# An antibody Fv against a helical face of a HEPN domain

The site on this HEPN domain-containing protein, from unclassified Bacteroidota, posed a problem of mixed chemistry. Its helices displayed many carboxylates among arginines and exposed nonpolar side chains, so a binder had to find partners for the charges it shielded from water. All structures and effects described here came from calculation, and none was measured.

Target sequence: MKEVRPQEWIEIAYSRLEDAQFLLVDERVRTGTAQVYFAVYYACRALLEEEDFYFERHASVTGNVGRVTRYRERLDTSFPTAMQYRREQCDYELFAPDPDDADRWCRKAERFIERAETLL

Starting Fv: VH: QVQLQQSGAELVKPGASVKISCKASGYNFTMYSINWVKQRPGKGLEWIGQISSRSGYTNYNGKFKGKATLTADKSSSTAYMQFSSLTSEDSAVYFCARSRLPFSAYFDYWGQGTTLTVSS VL: DIQMTQTTSSLSASLGDRVSISCRASQDISNYLNWYQQKPDGTVKLLIHYASTLASGVPSRFSGSGFGTDYSLTITNLEQEDIATYFCQQDRSAPFTFGAGTKLEIK

The two are predicted to dock like this:
């Protein structure tokens, strides 16, 4: 039971990005940004597990994609850690991100996930 | 072989209601949204709205709010669009089309179209 | 709402030609621009999304370009099967709006 294939992580990533899109349209920017982060996280998990890398900590998942040469060459591998930081800011800050920034991050996540899917 | 199969042509009187179906096959229905598009000669294409097959959330073009109702049935992999209070301006070809995400809406597969004629 | 303008309603060309179809948005759409082909029988197919990304199974003689408000679809080595109407559509923001279409004819 329970070995999730890399393509199944991509499906979960898209499901999270759908949630982000609905939240952002409903002006729930902090929660939407968190869902963008999770979408990117699951795409990173797919990429790493395609290369037989398994990490338990989220920061290790987002932080290690760039150590695989073909991913570093084909993806913006700094984007996952940027999204982790932005999600953390949403958890501990008195203000929400600019809605336009959150929308831009959501769109960048879509492109990141599309590219990640092509590398599996 | 992704396929969206729409119900057949409809001829109805003004004031009636109609329900058009869009049956999906060849992919996981719950991982995509279904969009509906109206085509009238001389008026081009108009996006009516969308429904997430996963969550049931809907988003409507304001022009069609209150006119169209979108639903989806996961068990039959079928999306529906119901129109009420039909007028001659509703005569058109109606397409269903899928998108991976609701608000990044490029439509990678389209149904064959359903012709609706509203005639007194 | 973002309005999409295709100023050329029809275009006539010869087999083997290179043609370009223009599309202009009423505001910056940041490459969230898609192109569709509708054959004479009514069937619709995605050609390009995100301004320049070719959809699966689409021949490489189709290409998209542009940025900001101005976009184009280019078809090289025109073939008989390319007789169709071509629509641009933006997905920058809902409602997702379409251009009026450009009908391509061979002669």

Heavy- and light-chain residues carry the prefixes H: and L:, and target residues have none. Numbering runs sequentially along each chain. Each design was made from, and compared with, the running best, initially the starting Fv.

## CDR-H3 and its flanking loops

Design 1, H:R54→Y + H:L101→F + H:S104→A, was predicted to weaken binding. In CDR-H2, H:R54 had hydrogen-bonded to S15 and formed a salt bridge with E18, whereas tyrosine only grazed them. In CDR-H3, H:L101 had lain against Y14, L17, E18 and E110, of which phenylalanine kept only Y14. Alanine gave up the serine's hydrogen bonds to Q21, R107 and E110.

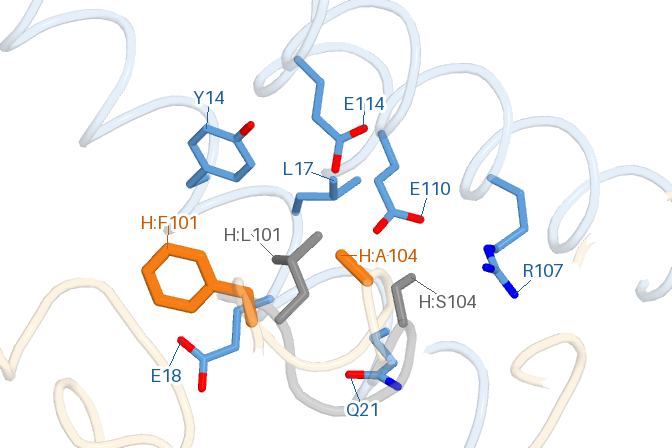
H:L101→F and H:S104→A near Y14, E18, Q21 and E110, with old side chains in gray, new ones in orange and target residues in blue. Throughout, dashed lines are the polar contacts of just the one model drawn; the text counts only contacts that most of the models share.

With H:R100→Q + H:Y50's light-chain namesake left out of the heavy chain, the second design comprised H:R100→Q + L:Y50→F + L:R92→N, and predicted affinity fell sharply. No reliable pose emerged. The mutations removed groups that had formed salt bridges with E117 (H:R100) and D103 (L:R92) and a hydrogen bond with R111 (L:Y50), so lost polar pairing was a plausible cause.

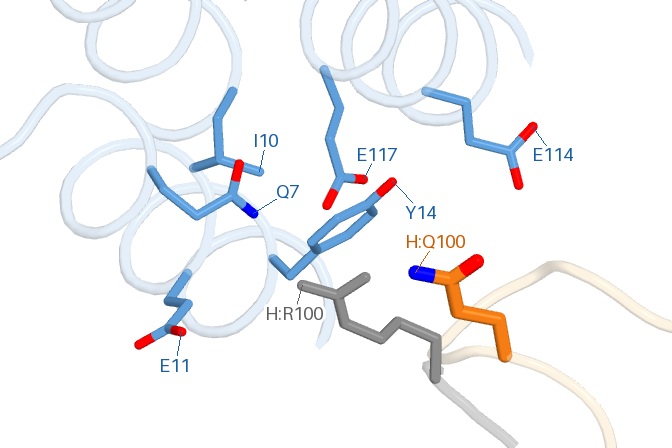
H:R100→Q near Y14, E114 and E117.

H:P102→F, in design 3, was predicted to be neutral. Proline had rested on E18 and F22, while phenylalanine kept only F22, and H:F103 lost a backbone hydrogen bond to R107. The larger ring brought no net advantage.

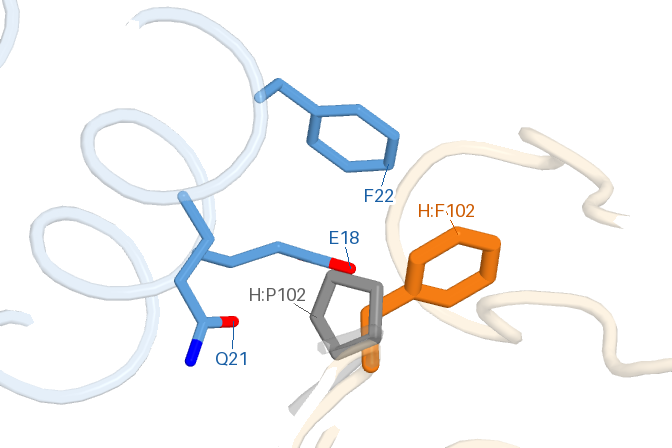
H:P102→F beside E18, Q21 and F22.

Design 4, H:R100→K + H:P102→G + H:S104→A, was favored by the calculation and became the running best. Lysine preserved the contacts with Y14 and E117. Glycine only brushed the target, and alanine replaced the serine's hydrogen bonds with one from its backbone to E110. In CDR-H1, H:M31 gained contact with I12 and H:Y32 with E11. A smaller, more flexible CDR-H3 tip may have settled more easily against the helices.

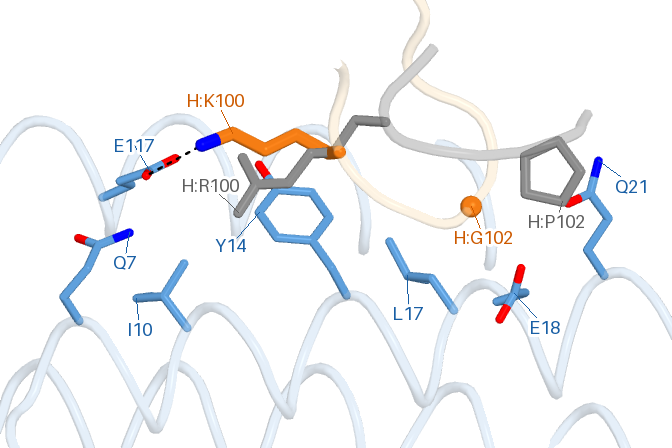
H:R100→K and H:P102→G near Y14, E18, Q21 and E117.

The single mutation H:G102→F in design 5 made the modelled interaction weaker. Phenylalanine made only glancing contact with E18 and Q21, and the pose shifted, losing the new CDR-H1 contacts while gaining others at E114, R107 and D103. The ring apparently found no useful seat in this version of the loop.

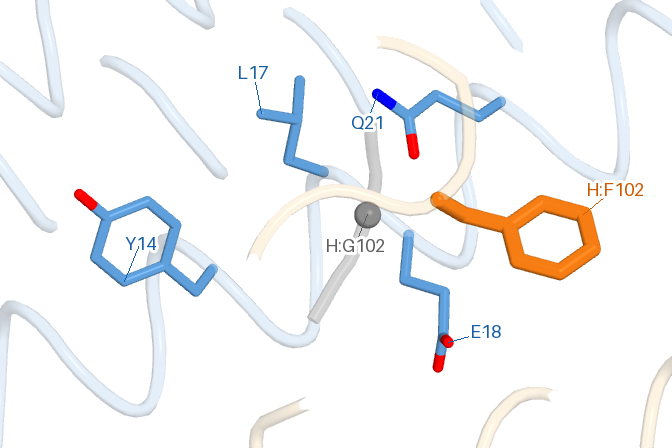
H:G102→F near Y14, L17, E18 and Q21.

Design 6 combined H:S55→P + H:L101→T + L:Y32→I and was strongly disfavored by the calculation, with no dependable pose. Proline removed the hydroxyl that had bonded to E18, threonine offered less surface to Y14, S15 and E18, and isoleucine replaced a CDR-L1 ring lying on R107. Their effects could not be separated.

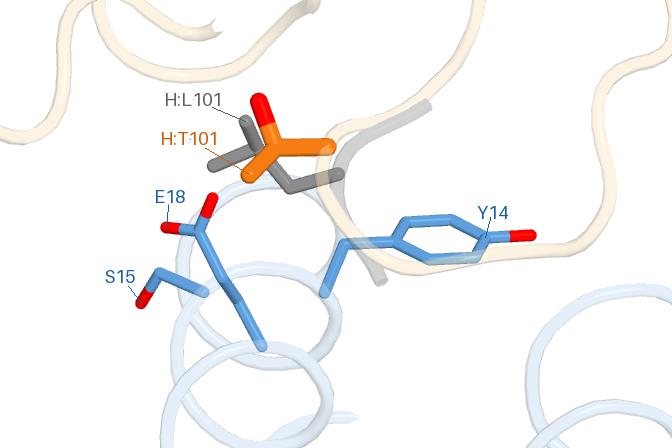
H:L101→T, laid onto the earlier pose, near Y14, S15 and E18.

For H:L101→F alone, design 7, predicted affinity was essentially unchanged. Phenylalanine covered Y14, S15 and E18 as leucine had, suggesting room for either hydrophobic side chain. H:G102 gained a backbone hydrogen bond to Q21, while the CDR-H1 contacts from design 4 disappeared.

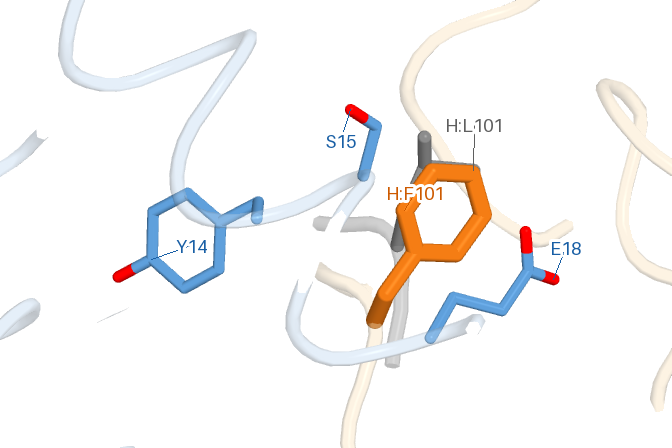
H:L101→F against Y14, S15 and E18.

## CDR-H2 and the surface around E18

H:R54→T, in design 8, was predicted to weaken binding greatly, and no credible pose was found. In the running best, arginine had bonded to the S15 backbone and bridged both E18 and D19, despite the nearby positive charge of R16. A short, neutral threonine presumably could not serve this acidic pair.

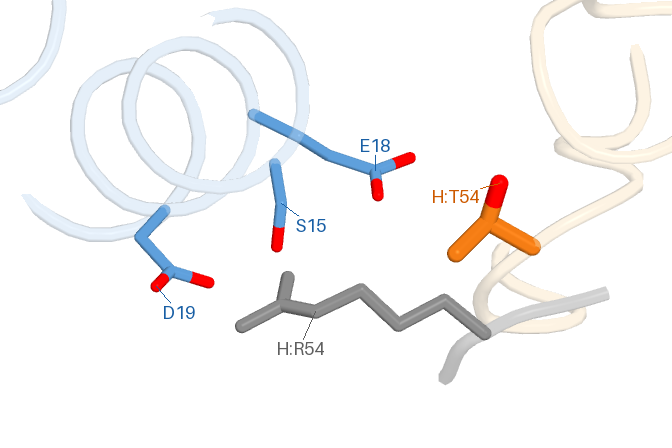
H:R54→T near S15, E18 and D19.

Predicted affinity fell with design 9, H:R54→N + H:Y106→K + L:H49→Y. Asparagine kept a hydrogen bond to S15 but neither salt bridge. At the other end of the site, lysine in CDR-H3 paired with E114, and the framework tyrosine hydrogen-bonded to it. These gains apparently did not offset the losses, which again included CDR-H1 contacts.

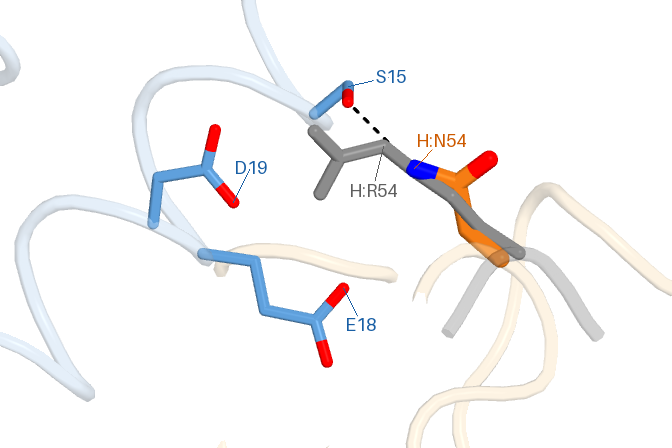
H:R54→N near S15, E18 and D19.

Design 10 carried only H:R54→P and was predicted to be highly deleterious. Proline, with neither charge nor a hydrogen-bond donor, retained just a faint contact with E18. The result again pointed to a need for arginine's reach and charge.

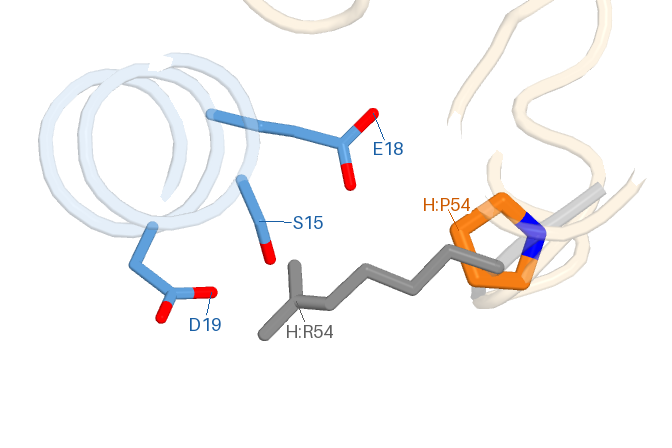
H:R54→P near S15, E18 and D19.

## The CDR-H3 tip and surrounding contacts

In design 11, H:N28→I + H:G102→L + L:Y32→S, the modelled interaction became much weaker and the pose was unresolved. H:N28 in CDR-H1 had scarcely reached E11. Leucine may have crowded the loop tip near Q21, and serine removed the ring that had covered R107, but neither explanation was tested alone.

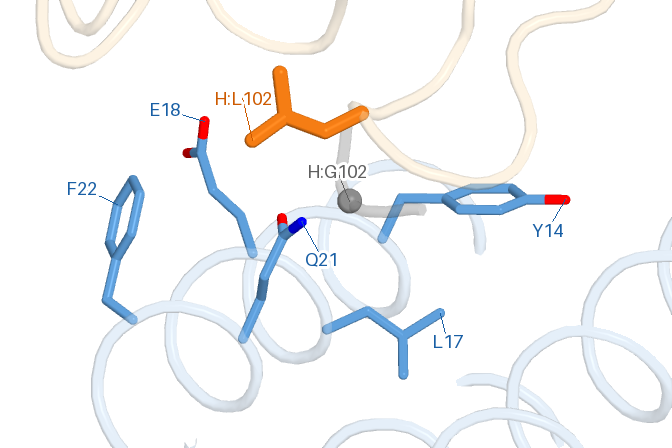
H:G102→L, laid onto the earlier pose, near E18, Q21 and F22.

The calculation strongly disfavored design 12, H:Y57→F + H:G102→K + H:Y106→F, which also lacked a reliable pose. The tyrosines had rested on F22 and E114, respectively, and phenylalanine would have preserved their rings without the hydroxyls. Lysine introduced length and charge at the loop tip, where it may have fitted poorly.

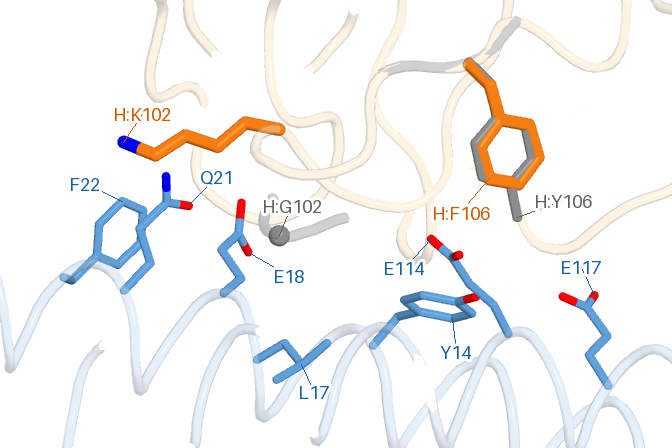
H:G102→K and H:Y106→F, laid onto the earlier pose, near E18, Q21, F22 and E114.

H:R54→F + H:Y57→F + H:F103→L, design 13, brought a large fall in predicted affinity and no trustworthy pose. H:F103 had lain against Q21, C106 and E110, spanning both helices, and leucine offered less surface. Losing H:R54 could have sufficed, however, so the result said little about the other two positions.

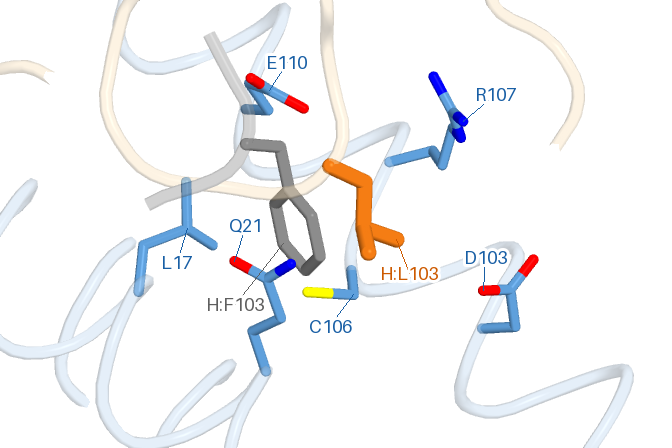
H:F103→L near Q21, C106, R107 and E110.

## The two ends of the site and the loop between

Design 14, H:K100→R, was predicted to strengthen binding and became the running best. Arginine contacted Y14 and bridged E117 just as lysine had, so the local contacts did not explain the gain. Elsewhere, hydrogen bonds formed from H:G102 to Q21, H:Y106 to E114 and L:D91 to R107, while the CDR-H1 contacts from design 4 were lost. This reversion suggested that design 4 had benefited from its other mutations, which were carried forward.

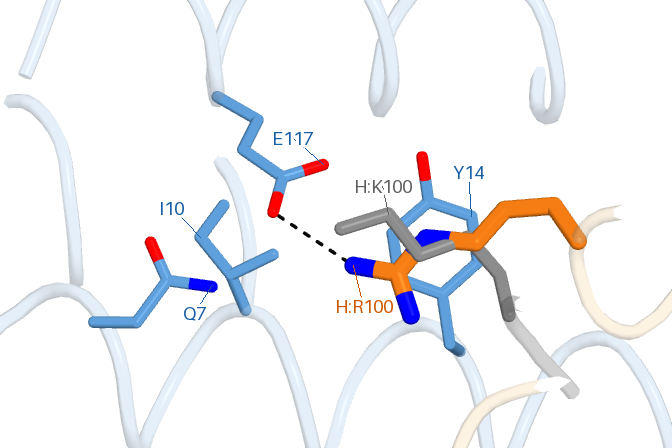
H:K100→R near Y14 and E117.

Design 15, H:R54→Y + H:S55→H + H:Y106→L, was predicted to weaken binding substantially. Tyrosine lost the salt bridges to E18 and D19. Histidine bonded to D19 but abandoned the serine's contacts with E18 and F22, and leucine did not hold E114. H:F103 also moved off Q21, C106 and R107, toward Y14 and E110.

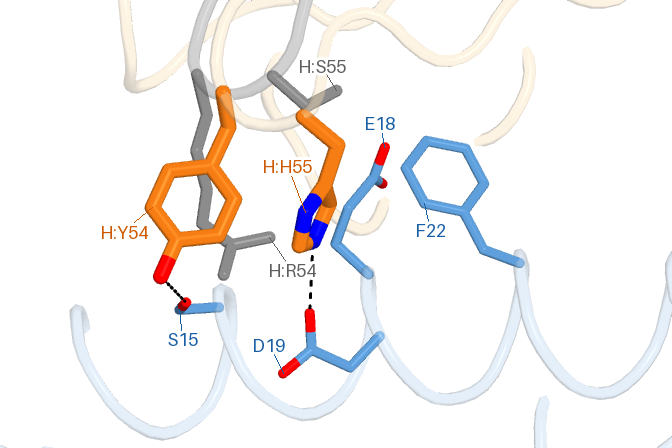
H:R54→Y and H:S55→H near S15, E18, D19 and F22.

Predicted affinity dropped steeply for design 16, H:R54→Y + H:G102→L + L:R92→N, and no convincing pose was obtained. The arginines had paired with acids at opposite edges of the site, E18 and D19 on one side and D103 on the other. Leucine may also have disturbed the backbone bond from H:G102 to Q21.

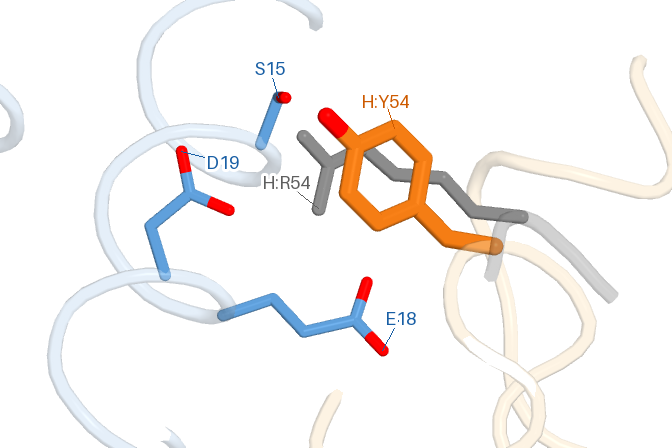
H:R54→Y near S15, E18 and D19.

Design 17, H:S52→Y + H:G102→I + H:Y106→D, was predicted to be deleterious. Tyrosine kept the hydrogen bond to E18 and added contact with F22, while isoleucine kept the backbone bond to Q21 and reached F22 and V25. Aspartate, however, lost E114 and sat near E110, and H:R54 lost its hold on S15. Charge repulsion and that displacement may have outweighed the added packing.

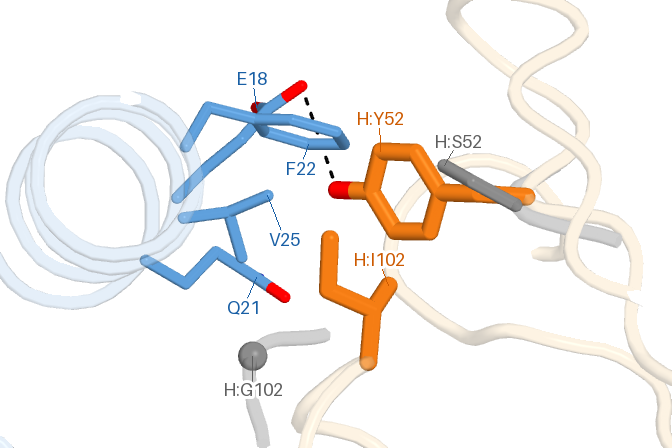
H:G102→I and H:S52→Y near E18, Q21, F22 and V25, with the old binder laid onto the new pose.

## The interface as a whole

Design 14 was the best overall. It differed from the starting Fv only by H:P102→G + H:S104→A, whose separate contributions were not resolved. Its predicted affinity was much higher than at the start, although the modelled interface was only moderately confident.

Final Fv: VH: QVQLQQSGAELVKPGASVKISCKASGYNFTMYSINWVKQRPGKGLEWIGQISSRSGYTNYNGKFKGKATLTADKSSSTAYMQFSSLTSEDSAVYFCARSRLGFAAYFDYWGQGTTLTVSS VL: DIQMTQTTSSLSASLGDRVSISCRASQDISNYLNWYQQKPDGTVKLLIHYASTLASGVPSRFSGSGFGTDYSLTITNLEQEDIATYFCQQDRSAPFTFGAGTKLEIK

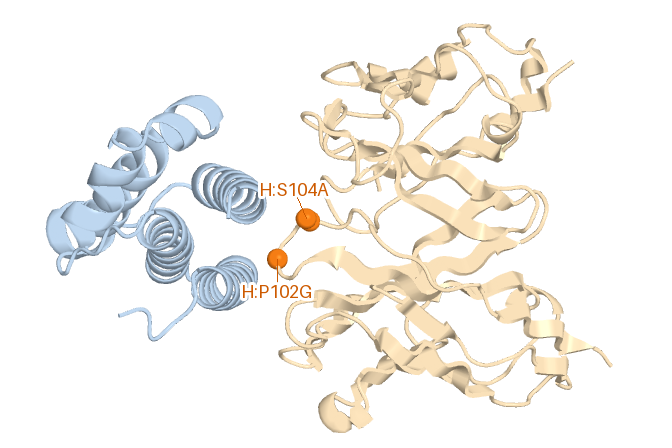
The final complex, with the target in pale blue, the binder in pale orange and side chains that differ from the start as orange spheres.

The predictions favored arginine at H:54, against E18 and D19, and at H:100, against Y14 and E117, where it outperformed lysine. Between them, they favored a compact CDR-H3 tip, with H:G102 and H:A104 bonding through their backbones to Q21 and E110, and leucine or phenylalanine at H:101.

Support for the remaining positions came only from contacts and combined mutations. It pointed to hydroxyls at H:52 and H:55 for E18, aromatic rings at H:57 for F22 and H:103 between the helices, tyrosines at H:106, L:32 and L:50 for E114, R107 and R111, and arginine at L:92 for D103. On this evidence, a binder should avoid neutral residues at H:54, bulk in place of H:G102, and probably an acid at H:106, beside the target's glutamates.